Mutational analysis of a nanobody designed against an ArsR-type helix-turn-helix protein

The target is an HTH arsR-type domain-containing protein, represented by this sequence: MQDAADDASELLKALANRHRLLILCQLIDGERSVGQLAEFLGIRDSTVSQHLALLRRDRIIAGRRDGQTIWYRIESEPARNVIAALYGSFCAV

The site spans helices, strands and a short loop with charged side chains. The binder is a 126-residue nanobody (VHH) with the starting sequence: EVQLVESGGGLVQPGGSLRLSCAASGFTFRSYGMSWVRQAPGKGLEWIGRISVSGSTDYNPSLKSLVTISRDNSKNTLYLQMNSLRAEDTATYYCARVSPSVPASRPGSVDALDYWGQGTTVTVSS

Co-folded model of the target and the binder:
């Protein structure tokens, strides 16, 4: 019981950032590239890449290379479920 | 153990309407996009449309005026409303889950669907 609370806490810490939450909102319906995410968020590709690296390190997302493009997707089911639960209140911006 | 079970098919007269249901289990329904596909006897698969996690819909342009896709996350159920049915709408109708491993900007492909139901048959005949 307490181990599950620790796992949930670590997940929430990894998601505790405005840009990382918005990135995950954009990934919930399918894969997107760095350029697509940067365009949506209105920030530099390099800033998105830094957040993607953090999410990938924590195994929240995974990348798939197709030619010269890396397509990112949500890999963590708990993360997907948190984002879906919040979507109507947050991601609909 | 993802399961998708379609229901509501049957015989309907031309010009009639029908609502199909798809009961989902074995996954967190609200966290996935969903789709409808149909296959007329002796024909290939025809994508009907999809509904995203947010509830946004995309439709096959040739069917857009005839169909409406909706979902009820509290009941883990996907719906397809069909109106003004014609004999050419006779088909087996399938519920399917949208794969999270396909680019989000690529609607309209049956290759983007990872789990499928067994289908429910709709016959439009006078």

Residues are numbered sequentially along each chain, without an antibody numbering scheme. All structures and outcomes described here are computed, and none is measured.

In the starting model, CDR1 lies against the target helix bearing E77, R80 and N81. CDR2 meets target I28, D29, A84 and Y87, while CDR3 runs along the target loop from G30 to R32 and reaches W71. Each variant is made from, and compared with, the best design so far, called the baseline.

The first mutation, S105E, replaces a CDR3 serine that only grazes target Q36. In this variant, predicted recognition of the target is improved over the starting design. E105 forms a salt bridge with target R32, although binder V53 loses its packing against target Y87. The longer, negatively charged side chain probably supplies a pairing that serine cannot make. S105E is carried forward.

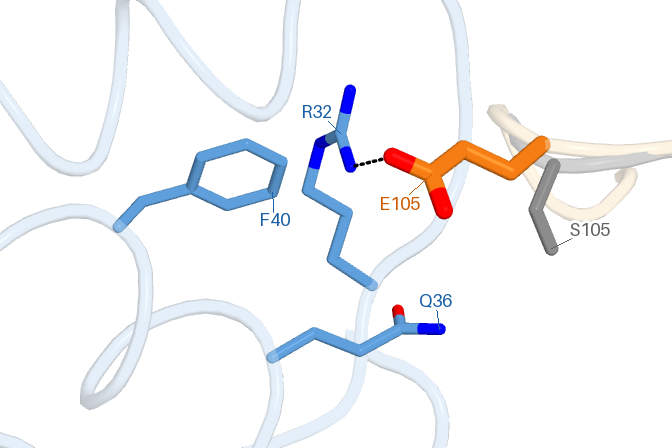
S105E near target R32, Q36 and F40, with the old side chain in gray, the new one in orange and target residues in blue. Each close-up shows one of several predicted models, with close polar atoms joined by dashes; only those that persist from model to model count as bonds in the text.

Y32W alters a CDR1 tyrosine that hydrogen-bonds to target E77 and rests against E77 and R80. One would expect this variant to bind about as tightly as the baseline. W32 retains only the contact with R80, so the broader ring may make up for what is lost at E77. The baseline is unchanged.

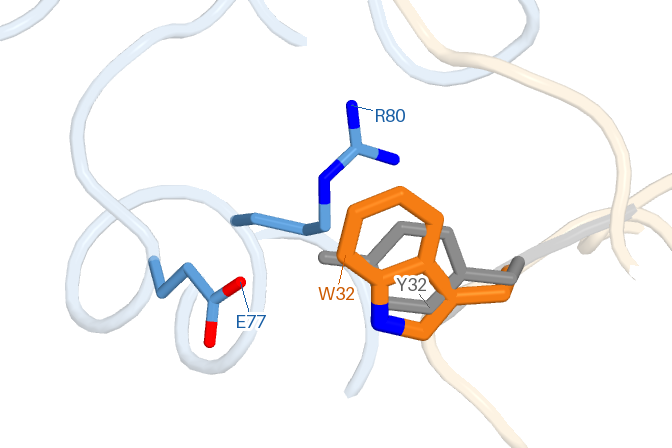
Y32W beside target E77 and R80.

V102R changes a CDR3 residue whose main chain hydrogen-bonds to that of target E31. The computed verdict is an impaired binder, and the mutation is dropped. R102 keeps the same bond, so the contacts do not explain the loss. One possibility is that a positive charge is unwelcome on a surface that includes target R32 and R73.

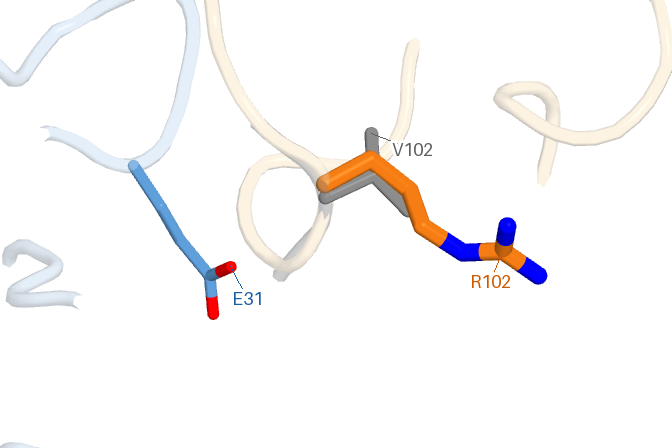
V102R beside target E31.

The next variant combines Y32W, S52A, V98T and V102Y. In the baseline, Y32 contacts target E77 and R80, S52 in CDR2 brushes target D29, V98 in CDR3 has no lasting contact, and V102 pairs with the backbone of target E31. Predicted binding improves. W32 lies against E77 and R80, while the other three positions keep their former roles. CDR3 rearranges its contacts: P100 gains a backbone bond to target E31 and packing against target R73, as A104 loses its bond to E31 and P103 leaves target W71. Since Y32W alone is neutral, the other mutations probably contribute, but none can be singled out. All four enter the baseline.

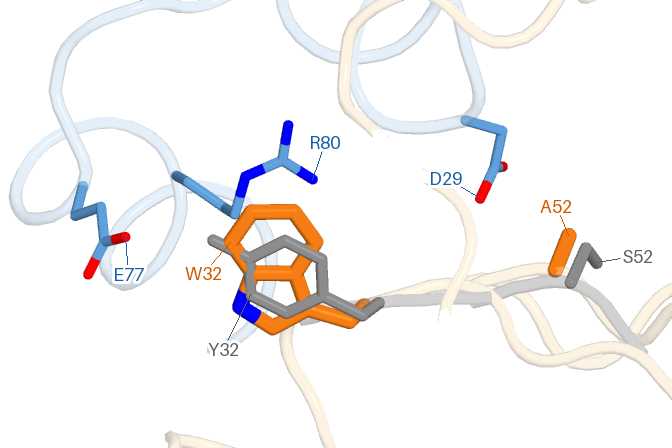
Y32W and S52A with target D29, E77 and R80.

G108S adds a side chain at a CDR3 position with no consistent target contact. The prediction flags a possible affinity loss, and glycine is retained. S108 makes no lasting contact either, but binder P100 loses its interactions with target E31 and R73 while A104 regains its backbone bond. The effect is probably indirect, as glycine permits loop conformations that are costly for serine.

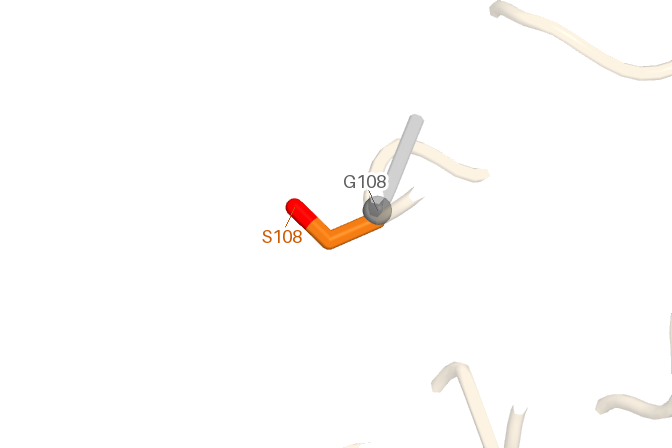
G108S, with no target residue near enough to be drawn.

A52S, Y102V and E105D are applied together. Beforehand, A52 grazes target D29, Y102 bonds to the backbone of target E31, and E105 pairs with target R32. The binder carrying these mutations is predicted to underperform the baseline and is set aside. The contacts at 52 and 102 persist, but D105 hydrogen-bonds to target Q36 in place of the salt bridge. Binder A104 again replaces P100 in bonding to E31, and P100 leaves target R73. Aspartate may be too short to reach R32, although the two reversions could also contribute.

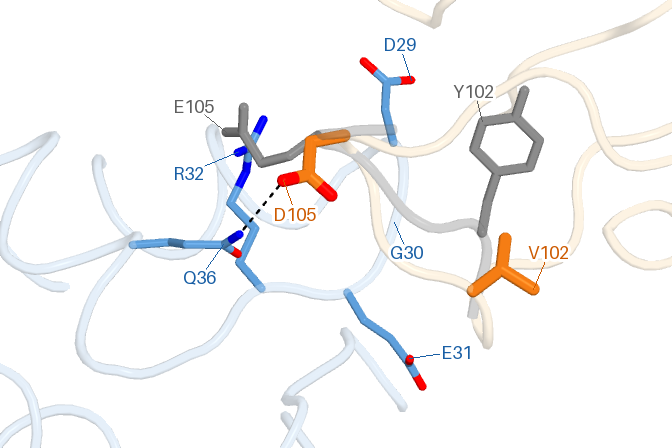
Y102V and E105D with target D29, G30, E31, R32 and Q36.

S31L replaces a CDR1 serine that sits against target R80 and N81, with a backbone hydrogen bond to R80 and a further hydrogen bond to N81. Predicted recognition is far poorer than in the baseline, which stands. The variant cannot be placed reliably on the target. Leucine lacks the hydroxyl and is probably too bulky for so close an approach to the helix.

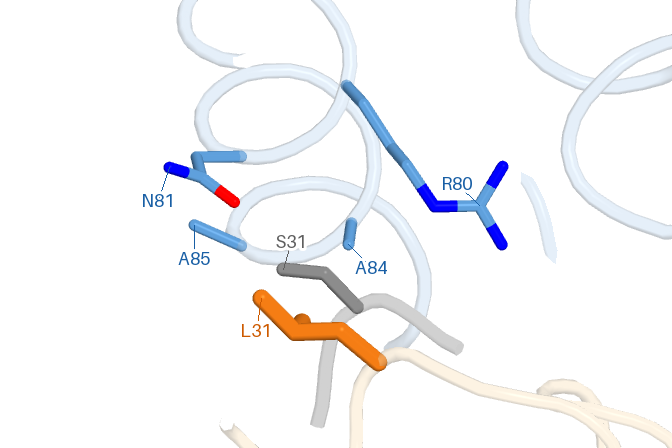
S31L with target R80, N81, A84 and A85.

S31G, G33F and Y102R alter that same serine, a nearby CDR1 glycine without a stable contact, and the CDR3 tyrosine paired with target E31. One would expect this variant to bind far more weakly, and it is not kept. No dependable binding mode emerges. Loss of the serine hydroxyl, added bulk at 33 and an arginine already unfavorable at 102 are all plausible causes.

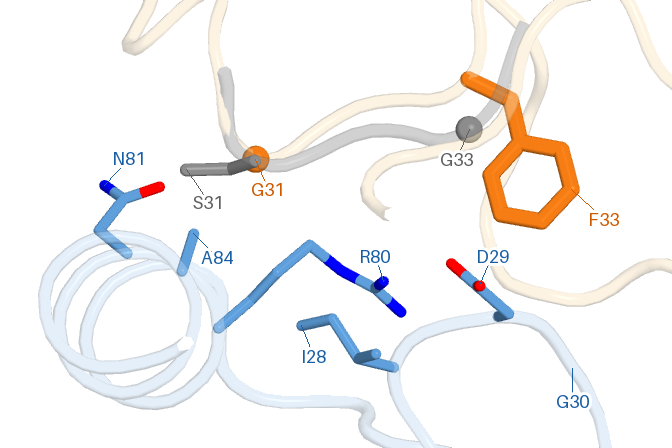
S31G and G33F with target I28, D29, G30, R80, N81 and A84.

Another variant carries S31K, S54G and S101E. Besides the serine at target R80 and N81, it changes S54 in CDR2, which skims target D29 and Y87, and S101 in CDR3, which skims target E31. The computed verdict is a severely impaired binder of uncertain placement, leaving the baseline as it is. A long, positive lysine beside R80 may be responsible, though its effect is not isolated.

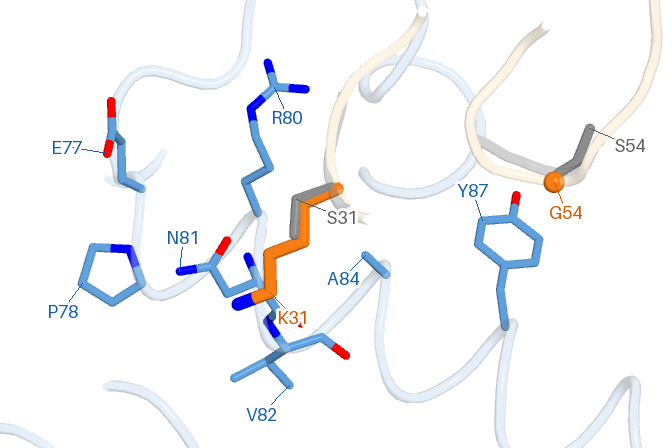
S31K and S54G, laid onto the earlier design's pose, with target residues including E77, R80, N81, A84 and Y87.

T28F, W32Y and A104P affect two loops. In CDR1, T28 touches target N81 and W32 touches target E77 and R80, while A104 in CDR3 lies against target G30 and R32. Predicted binding worsens sharply, no reliable complex is obtained, and the set is discarded. Tyrosine at 32 is tolerated in earlier designs, so suspicion falls on the bulky phenylalanine or on the proline, which restricts the backbone and removes its amide hydrogen.

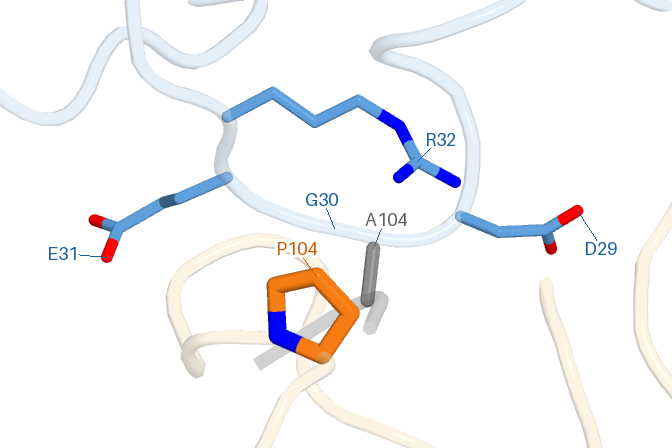
A104P with target D29, G30, E31 and R32.

S31D, A52G, S101R and E105D change the serine bonded to target R80 and N81, two residues lightly touching target D29 and E31, and the glutamate paired with target R32. The prediction flags a possible large loss of affinity, and none is adopted. Without a trustworthy pose, the cause remains open, but the variant disturbs both S31 and E105, which earlier results suggest are useful.

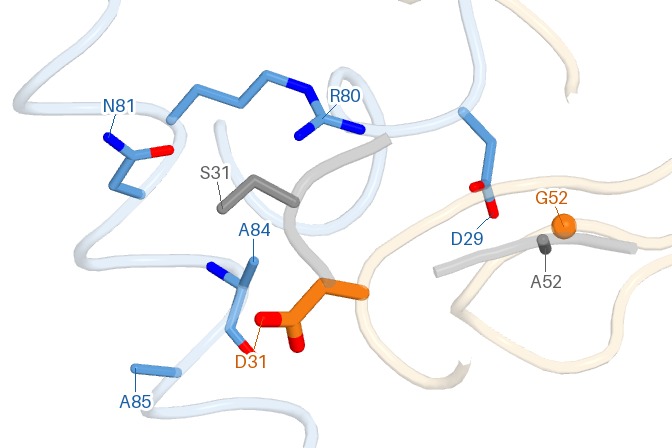
S31D and A52G with target D29, R80, N81, A84 and A85.

P107Y replaces a CDR3 proline that has no persistent contact with the target. The binder carrying it roughly matches the baseline in predicted binding, so proline stays. Y107 also finds no steady partner. Binder P103 and A104 recover their interactions with target W71 and E31, while P100 gives up its own with E31 and R73. The same exchange can evidently accompany different outcomes, so the P100 contacts alone are a poor guide.

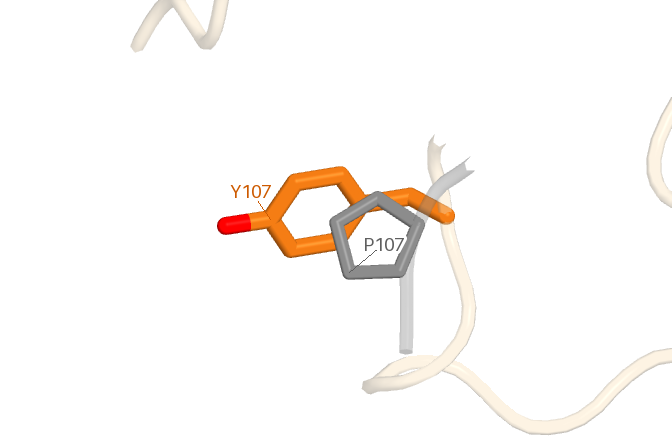
P107Y, with no target residue within drawing distance.

A52H, S54L and T98N change two CDR2 residues and one in CDR3. A52 and S54 make only glancing contact with target D29, S54 also with target Y87, and T98 has no regular partner. Predicted recognition is improved over the baseline. H52 now packs against D29 and L54 against target Y87 and A92, while N98 remains without a partner. CDR3 again trades the P100 contacts for those of P103 and A104. The larger CDR2 side chains probably fill unused space, with leucine suiting a nonpolar patch, although individual contributions are unresolved. All three are carried forward.

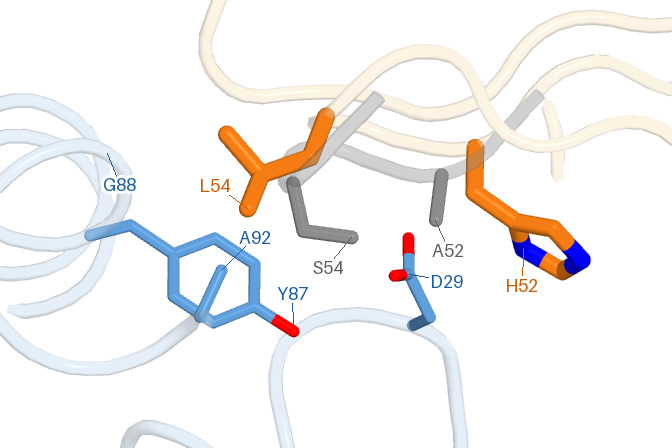
S54L and A52H with target D29, Y87, G88 and A92.

S31N, W32Q, V53D and Y102K span all three loops. In the new baseline, S31 engages target R80 and N81, W32 leans on R80, and Y102 pairs with target E31. V53 nestles against target I28, D29 and Y87, with a backbone hydrogen bond to D29. One would expect far weaker binding from this variant, which yields no credible pose and is dropped. Among several possible causes, D53 brings a negative charge into a largely hydrophobic spot next to the acidic D29.

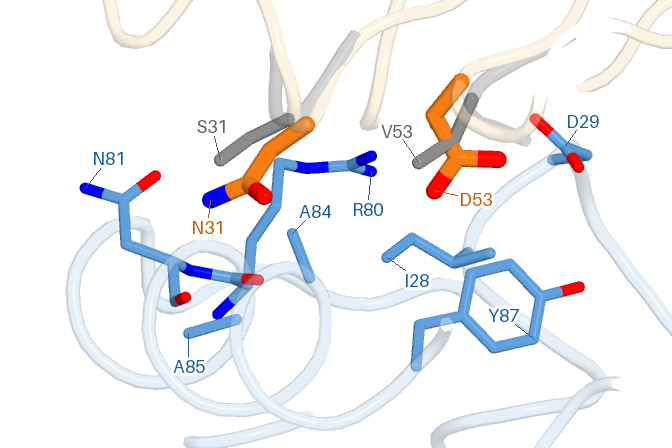
V53D and S31N, laid onto the earlier design's pose, with target residues including I28, D29, R80, N81 and Y87.

R30H, S31H, L54E and A104N come next. Binder R30 grazes target A84 and A85, S31 bonds to target R80 and N81, L54 covers target Y87 and A92, and A104 engages the target loop from G30 to R32. The computed verdict is a greatly impaired binder with no well-defined placement, and the baseline stands. A ring at 31 may crowd the helix, and glutamate seems ill suited to the patch at 54, but these effects cannot be separated.

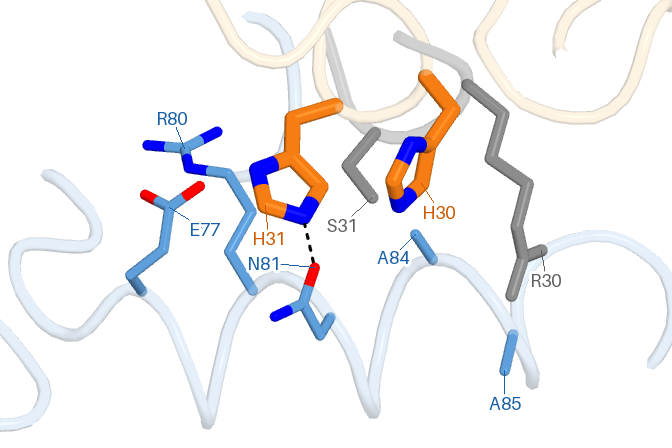
S31H and R30H with target E77, R80, N81, A84 and A85.

W32Y, H52S and P107A replace the tryptophan on target R80, the histidine on target D29 and a proline with no stable contact. Predicted binding worsens, and the variant is not retained. Y32 restores the hydrogen bond and packing with target E77, but S52 hardly reaches D29, A107 gains nothing, and binder L54 loses target A92. Because other single changes at 32 and 107 are neutral, reduced CDR2 packing is the likeliest explanation.

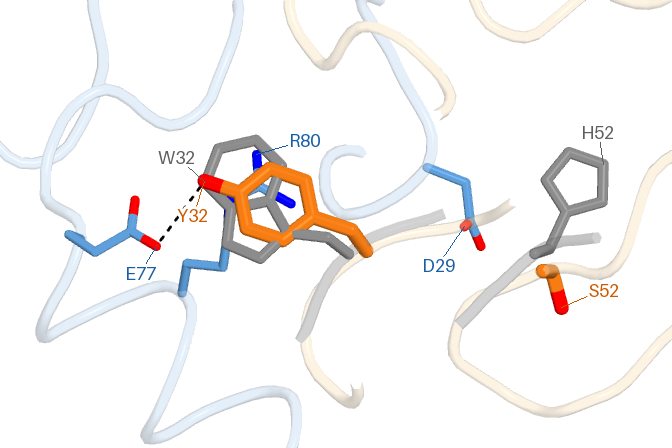
W32Y and H52S with target D29, E77 and R80.

S31N is then made alone, at the serine bonded to target R80 and N81. The prediction flags a possible large affinity loss, so serine remains. N31 preserves both hydrogen bonds and adds contact with target A84. Elsewhere, however, binder T28, V53 and L54 lose their packing against target N81, D29 and A92, respectively. Even a modestly larger polar residue may therefore wedge the neighboring surfaces apart.

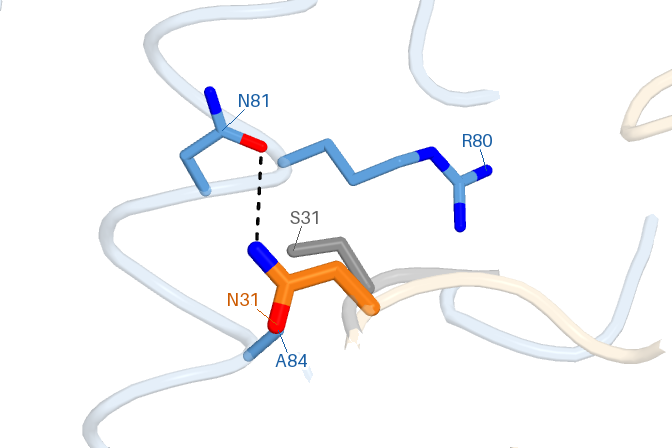
S31N with target R80, N81 and A84.

R30G, L54H, P100T and Y102R form another combination. Binder R30 skims target A84 and A85, L54 rests on target Y87 and A92, P100 lightly touches target G30, E31, R73, I74 and R80, and Y102 bonds to the E31 backbone. This binder is predicted to underperform the baseline by a wide margin and is set aside. T100 packs against target D29, G30 and R80 and hydrogen-bonds to R80, and binder H52 gains a hydrogen bond to D29. However, H54 retains only Y87, and V53 loses its packing with D29. The new bonds apparently fail to offset some combination of poorer CDR2 packing, the shortened residue 30 and arginine at 102.

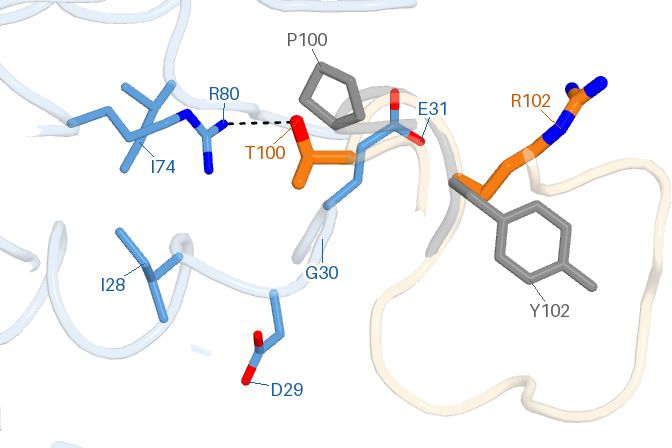
P100T and Y102R with target I28, D29, G30, E31, I74 and R80.

T28V exchanges a hydroxyl for a methyl group on a CDR1 residue that now both touches and hydrogen-bonds to target N81. Predicted recognition is about equal to that of the baseline, which is kept. V28 still packs against N81 without the bond, and binder L54 loses target A92. Neither lost contact appears essential.

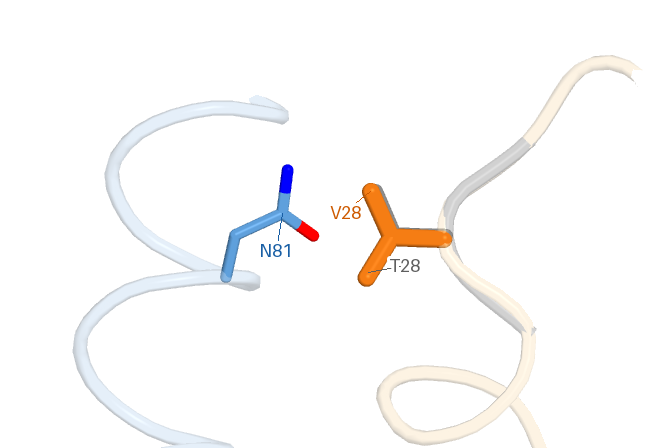
T28V beside target N81.

The best design overall is the baseline established by A52H, S54L and T98N. It differs from the start by Y32W, S52H, S54L, V98N, V102Y and S105E, has a confidently modelled interface, and is predicted to bind far better. Its sequence is: EVQLVESGGGLVQPGGSLRLSCAASGFTFRSWGMSWVRQAPGKGLEWIGRIHVLGSTDYNPSLKSLVTISRDNSKNTLYLQMNSLRAEDTATYYCARNSPSYPAERPGSVDALDYWGQGTTVTVSS

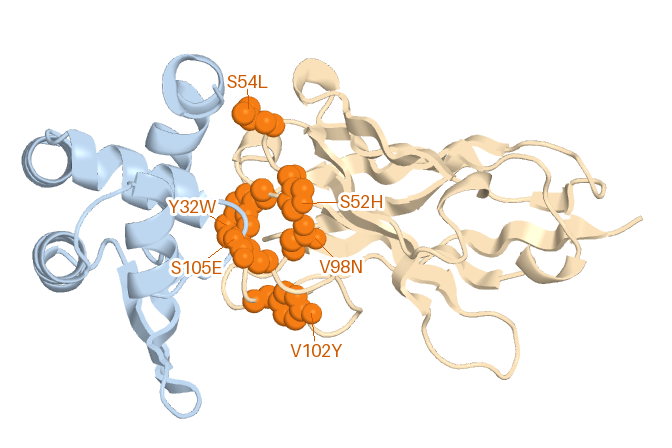
The final complex, with the target in pale blue, the binder in pale orange and side chains that differ from the start as orange spheres.

In CDR1, the predictions favor serine at 31, small and able to hydrogen-bond, against target R80 and N81. Every variant that replaces it fares far worse, although only leucine and asparagine are tested alone. Beside it, either tyrosine or tryptophan at 32 can cover target R80, and either threonine or valine at 28 can meet target N81. In CDR2, they favor fuller packing, with histidine at 52 on target D29, valine at 53 against target I28 and Y87, and leucine at 54 on target Y87 and A92. Acidic residues at 53 or 54 appear unfavorable, though all the CDR2 evidence comes from combined mutations.

In CDR3, the predictions favor backbone pairing of positions 102 and 104 with target E31, proline at 103 by target W71, and a glutamate at 105 that reaches target R32. They disfavor arginine at 102 and serine in place of G108, and, less certainly, proline at 104 and aspartate at 105. Additional contacts bring no predicted benefit in variants where the close fit of CDR1 and CDR2 is disturbed.